The target is a polymerase nucleotidyl transferase domain-containing protein, shown here with the sequence: MPVRSLNSSVLKWPDKEAAVLSLLEWTKEIVKNRDDIVKVGYFGSYARGDWGVGSDLDIIVIVKKSEIPFDKRSAEWDTEGISVPVDLLVYTEEEYENMKTSNSGFCRAIEKEVEWIYPY

The starting binder is a nanobody of 114 residues: DVQLQESGGGLVQAGGSLRLSCAASGSLSSFVLKGWWRQAPGKEREFVARINRSGSTLLADSVKGRFTISIDSAENTLALQMNRLKPEDTAVYYCFAIGANDYWGQGTQVTVSS

The two are predicted to dock like this:
């Protein structure tokens, strides 16, 4: 097992940063095993900075294609590695582009807040 | 492979200022978190400050209001402006960049005399 001399897992990060780093590590693992991930980001209270005890980390993942209906996609994803409760949205690239083109209110809210962590 | 090199450390009297710089051999914009940690002899490493991709900053409570973190995109350097320095700020300061891979600088000594 490779060992880094300064490993982030032994440092005590502020709570928000620890959550974001766990999302980054999760992202690194999922992109190793699949080539269909286009973007990963977080939004909502963690991105705005007004998160609190019990807040979910709102995650958005953009994939190339999906045969799974939107409302059932999140159940197909294992988010165990993320250190806080997660609220996951999974869009296809086409779906997300269509939302942007139609200027949906929800898409505008996401684009205003989102912190994309992948691609790197 | 990215290399980080700190500079700007030194000896300063309490109440003084120093500006640390961290030069990166690769683009800092590709990293999710960039910032500074510090370690005084015999103590655990202490988070100081970070800046994310969107430019949002966070400083530790112990330095808030005294330290400022910034990125100079043209020079591809990360900076820590330290004002109103106190003896308890004495430490080796390390810059870091975290993304697909994690990188740390070798450290620069800051010593604040009373």

Residues are numbered sequentially along each chain, without an antibody numbering scheme. The site on the target includes a loop from L11 to P14, the helical face that follows it from K16 to K28, and a strand and tail from E115 to Y120. The nanobody's framework covers the loop, CDR1 and CDR3 lie against the helix and tail, and CDR2 reaches both the strand and the start of the helix. All structures and outcomes here are computed predictions, untested by experiment.

The starting design is the initial running best, and each mutant carries one replacement in the running best of the moment. The first changes R to L at position 53 in CDR2, where the arginine hydrogen-bonds to the backbone of target W116, P119 and Y120 and lies against Y120. The mutant ranks far worse, and the model finds no reliable way to dock it. A leucine side chain cannot donate hydrogen bonds, so the replacement probably removes an anchor on the target's tail.

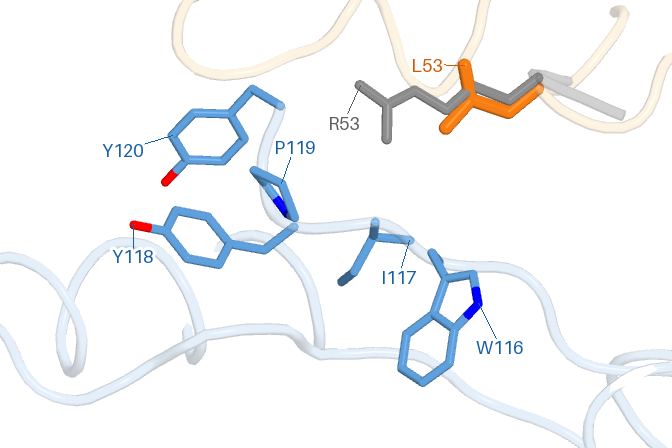
R to L at position 53, laid onto the earlier pose near target W116 to Y120, with the old side chain gray, the new one orange and target residues blue. In every panel, a dashed line is a polar contact in that particular model; the text goes by what most predictions agree on, which may be fewer bonds.

In CDR3, I98 rests against target W13 and L21. Changing I to Y at position 98 is expected to hurt. The tyrosine keeps L21, reaches L24 and hydrogen-bonds to E25 on the target helix, but it leaves W13, and binder D102 loses its salt bridge to target K28. The new contacts apparently do not make up for the old fit.

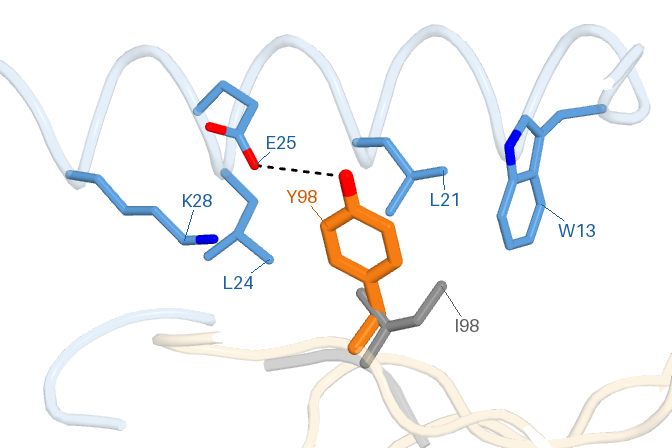
I to Y at position 98, with target W13, L21, L24, E25 and K28.

Also in CDR3, A100 touches target Y120 and makes a backbone hydrogen bond to target K28. With A to I at position 100, the design is far less likely to bind, by the model, and has no dependable pose. A greasy side chain that branches close to the backbone may crowd this turn of the loop.

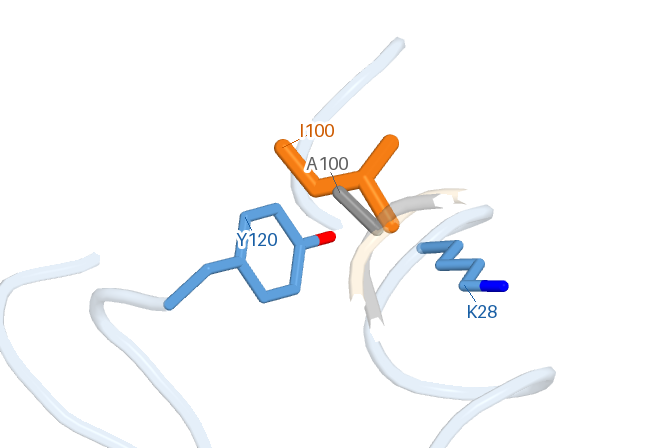
A to I at position 100, laid onto the earlier pose near target K28 and Y120.

The next mutant changes N to Q at position 52, a CDR2 residue that only grazes target Y42 and E115. It ranks worse. The glutamine hydrogen-bonds to Y42 and lies against E115, and binder F96, I98 and W104 pick up contacts near the target's N terminus, but binder V32 loses target L24. The longer side chain may nudge the nanobody out of its seat.

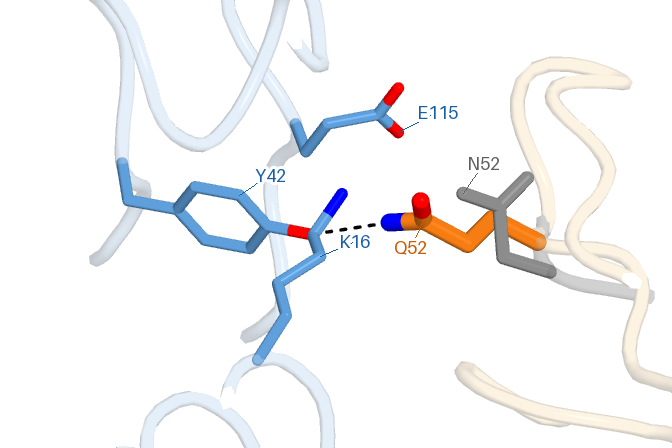
N to Q at position 52, with target K16, Y42 and E115.

In CDR1, S30 makes only glancing contact with target Y120. Replacing it, S to N at position 30, is expected to hurt. The asparagine is just as peripheral, and binder D102 gains a contact with target L6. Neither observation explains the decline.

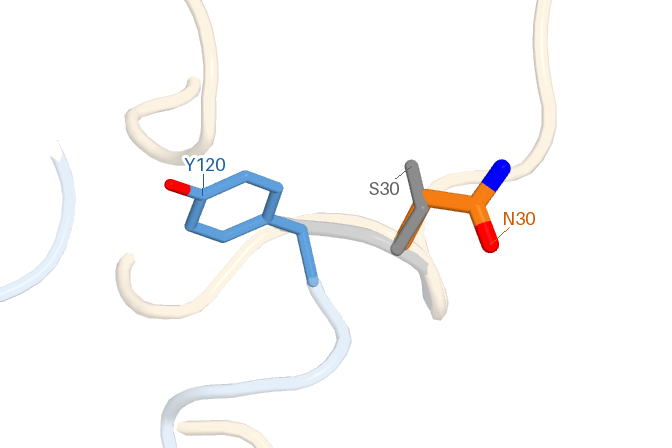
S to N at position 30, beside target Y120.

Another replacement of the alanine beside target K28 and Y120 is A to E at position 100. This mutant ranks better and becomes the running best. The glutamate keeps the backbone hydrogen bond to K28 and the contact with Y120. A negative charge near the lysine is a plausible benefit, although no salt bridge appears in the model.

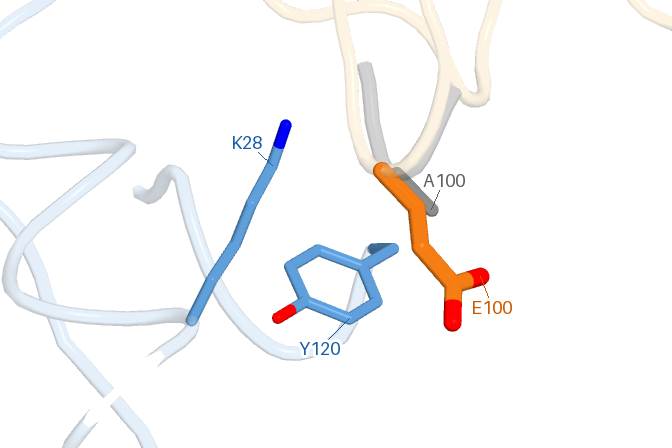
A to E at position 100, with target K28 and Y120.

In CDR2, S54 hydrogen-bonds to target E115. Changing S to N at position 54 makes the design less likely to bind, by the model. The asparagine also hydrogen-bonds to E115, so the contacts give no clear cause, though the larger amide may fit less comfortably against the strand.

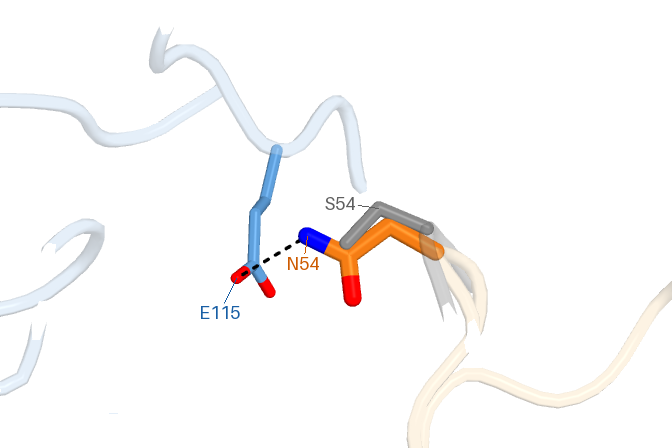
S to N at position 54, beside target E115.

In the running best, binder N52 now forms its own hydrogen bond to target E115. The replacement N to S at position 52 is expected to help, and it is carried forward with E100. Serine keeps the bond, and framework Y94 gains a contact with target L6. Since glutamine ranks below asparagine here and serine above it, a short donor probably lets CDR2 settle more easily against E115.

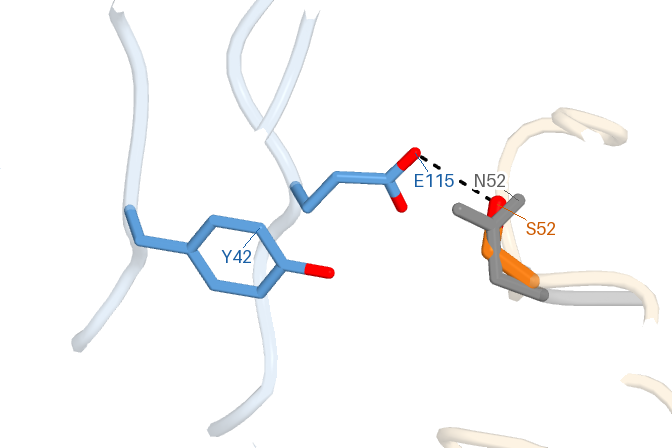
N to S at position 52, with target Y42 and E115.

Binder S54 now holds target E115 by two hydrogen bonds, one involving backbone. The mutant with S to Y at position 54 ranks worse. The tyrosine lies against target E115 and W116 but makes neither bond. Binder S56 picks up a bond to E115 and R45 touches target V10, while W37 loses target K12 and W13 and Y94 loses L6. The ring seems to displace a close polar fit and disturb the framework's packing too.

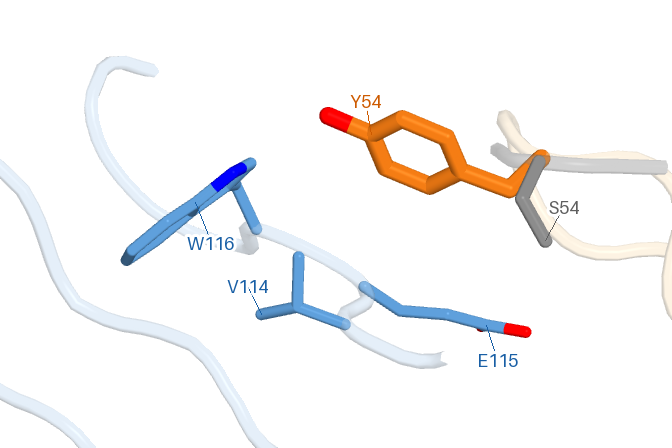
S to Y at position 54, with target V114, E115 and W116.

The following mutant restores the original alanine, E to A at position 100, removing the glutamate that touches target Y120 and bonds through its backbone to K28. It ranks far worse. Alanine keeps Y120 but loses the K28 bond. Binder L33 also loses target E17 and S54 loses its backbone bond to E115, while Q106 gains a contact with target M1. The glutamate may therefore steady the wider interface, even with S52 present.

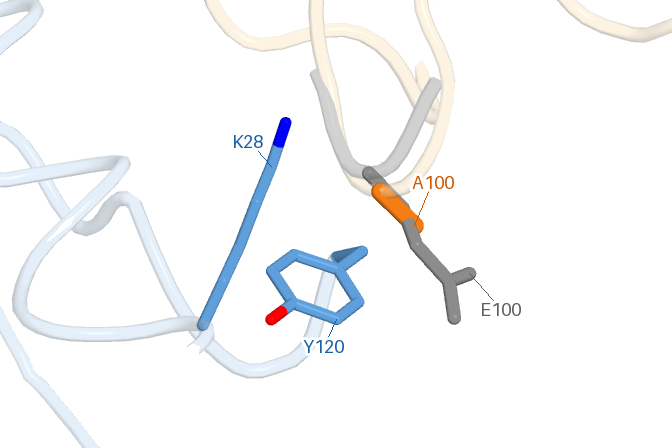
E to A at position 100, with target K28 and Y120.

At the end of CDR2, L58 now just brushes target E17. With L to H at position 58, the design is more likely to bind, by the model, and H58 joins S52 and E100 in the running best. The histidine sits against target P14 and E17 and hydrogen-bonds to E17, although binder Y94 loses target L6. A polar ring probably suits this spot because it can both cover a proline and engage a carboxylate.

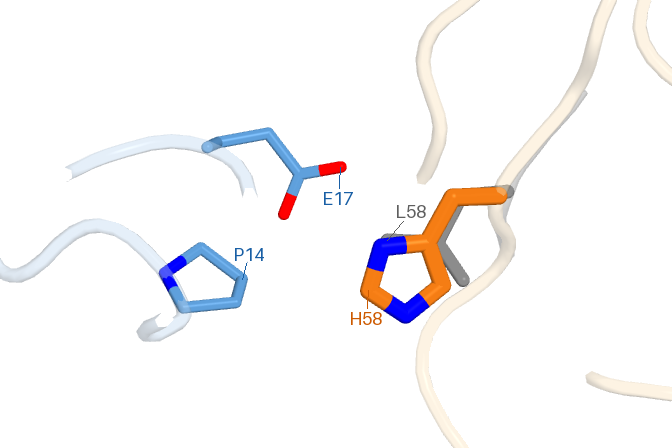
L to H at position 58, with target P14 and E17.

S to N at position 54 is tried again in this new background, where the serine still makes both hydrogen bonds to target E115. The mutant ranks worse. The backbone bond survives, but the asparagine side chain merely rests against E115. Taken with the tyrosine result, this suggests that the position favors a small hydroxyl group.

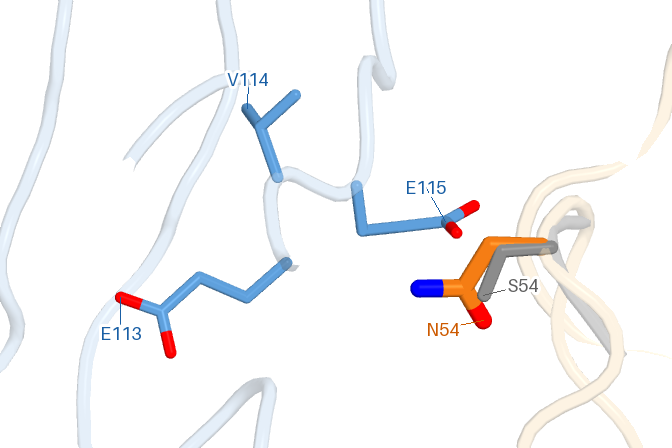
S to N at position 54, with target E113, V114 and E115.

Nearby in CDR2, S56 lightly touches target A47 and E115. Changing S to R at position 56 leaves the ranking about the same, and the running best keeps its serine. The arginine forms a salt bridge with E115, hydrogen-bonds to the backbone of target A47, K112 and E113, and lies against A47 and E113. Binder W104 also gains target W13. The cost of ordering a long side chain and stripping away its water may cancel these gains.

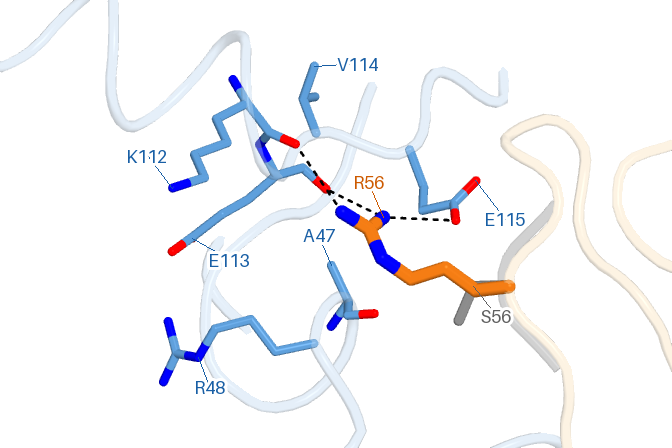
S to R at position 56, with target A47, R48 and K112 to E115.

In CDR3, G99 makes a backbone hydrogen bond to target K28. The replacement G to I at position 99 is expected to hurt greatly, and the model cannot place the mutant with confidence. Glycine takes up little room and allows backbone angles that isoleucine resists, and either property could matter at this turn.

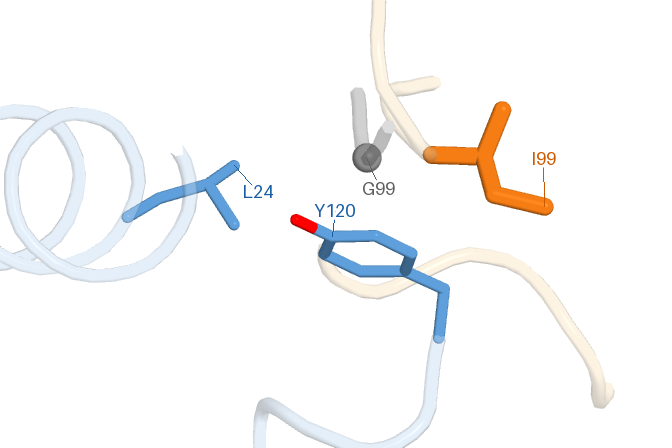
G to I at position 99, laid onto the earlier pose near target L24 and Y120.

Its neighbor I98 still lies against target W13 and L21. With I to M at position 98, the mutant ranks far worse. The methionine touches target L21, L24 and E25 but not W13, and the whole pose shifts. Binder L33 and R50 lose their packing against target E17, while V32, F47 and R50 find new partners. Tyrosine and methionine both abandon W13, which suggests that isoleucine's compact, branched shape matters more than hydrophobicity alone.

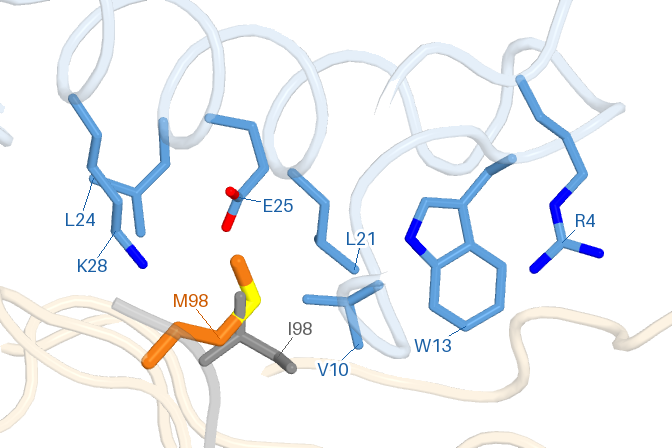
I to M at position 98, with target residues including W13, L21, L24 and E25.

Binder D102 in CDR3 begins with salt bridges to target R4 and K28, but has no consistent target contact in the running best. Changing D to L at position 102 makes the design far less likely to bind, by the model. No trustworthy pose emerges, and the aspartate's contacts do not account for so large a loss.

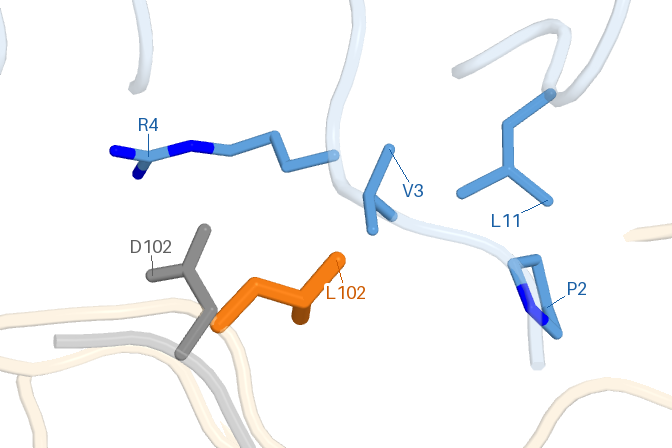
D to L at position 102, laid onto the earlier pose near target P2, V3, R4 and L11.

The same unengaged aspartate is next replaced by an aromatic residue, D to W at position 102. This too ranks far worse, with an uncertain pose. Both replacements trade a charge for a hydrophobic group, so the aspartate may help shape CDR3 or complement the target's positive charges from a distance.

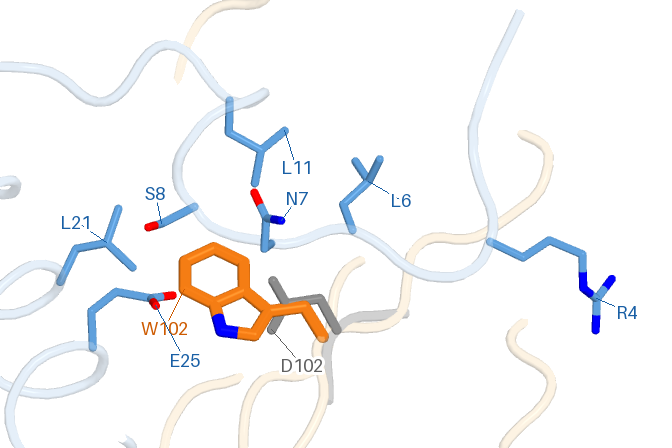
D to W at position 102, with target residues including R4, L6, L11, L21 and E25.

The replacement E to D at position 100 shortens the acidic side chain beside target K28 and Y120. It is expected to hurt. Aspartate keeps the backbone bond to K28 and the contact with Y120, and binder W104 gains target W13, so no lost contact explains the result. Charge alone seems insufficient, and glutamate's extra reach may place that charge better.

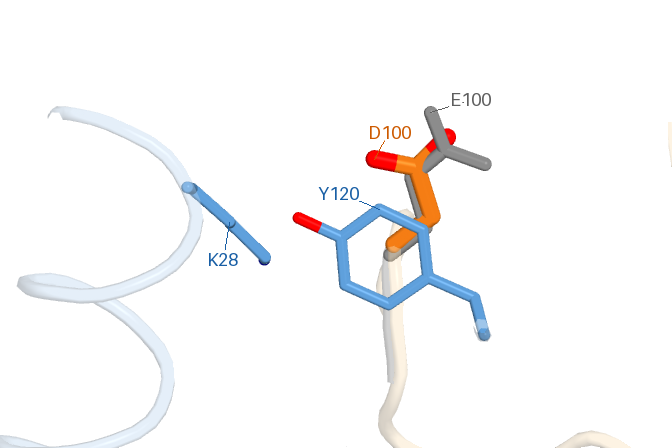
E to D at position 100, with target K28 and Y120.

The best design overall carries N to S at position 52, L to H at position 58 and A to E at position 100. It ranks far better than the start, and its interface is predicted with confidence. Its sequence is: DVQLQESGGGLVQAGGSLRLSCAASGSLSSFVLKGWWRQAPGKEREFVARISRSGSTHLADSVKGRFTISIDSAENTLALQMNRLKPEDTAVYYCFAIGENDYWGQGTQVTVSS

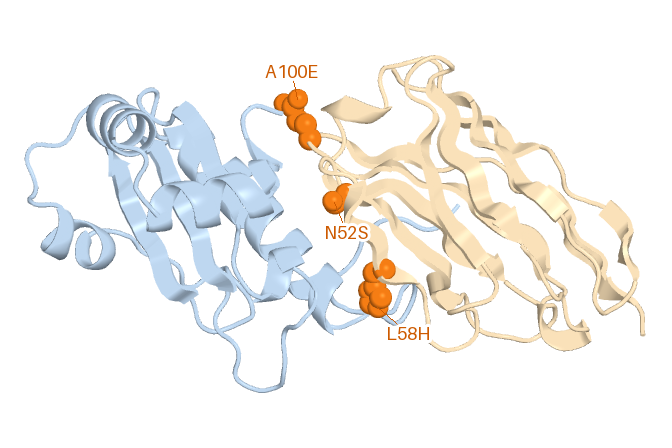
The final complex, with the target pale blue, the binder pale orange and the side chains that differ from the start as orange spheres.

The predictions favor a binder that covers the target's hydrophobic loop and helix and secures the edges with well-fitted polar groups. Binder W37, R45, F47, F96 and W104 cover target L11 to P14, while V32 and L33 meet the helix and R50 pairs with target E17, though none of these is varied here. Position 98 favors isoleucine, bridging target W13 and L21. Near target K28, CDR3 does best with glycine at 99, glutamate at 100 and aspartate at 102. CDR2 favors small serines at 52 and 54 for target E115, arginine at 53 for the backbone of the target's tail, and histidine at 58 for target P14 and E17.

The changes to avoid, by these predictions, are larger side chains at 52 and 54, hydrophobic replacements at 53, 99, 100 and 102, and residues at 98 that give up target W13. Added contacts alone, as with arginine at 56, do not ensure a better ranking.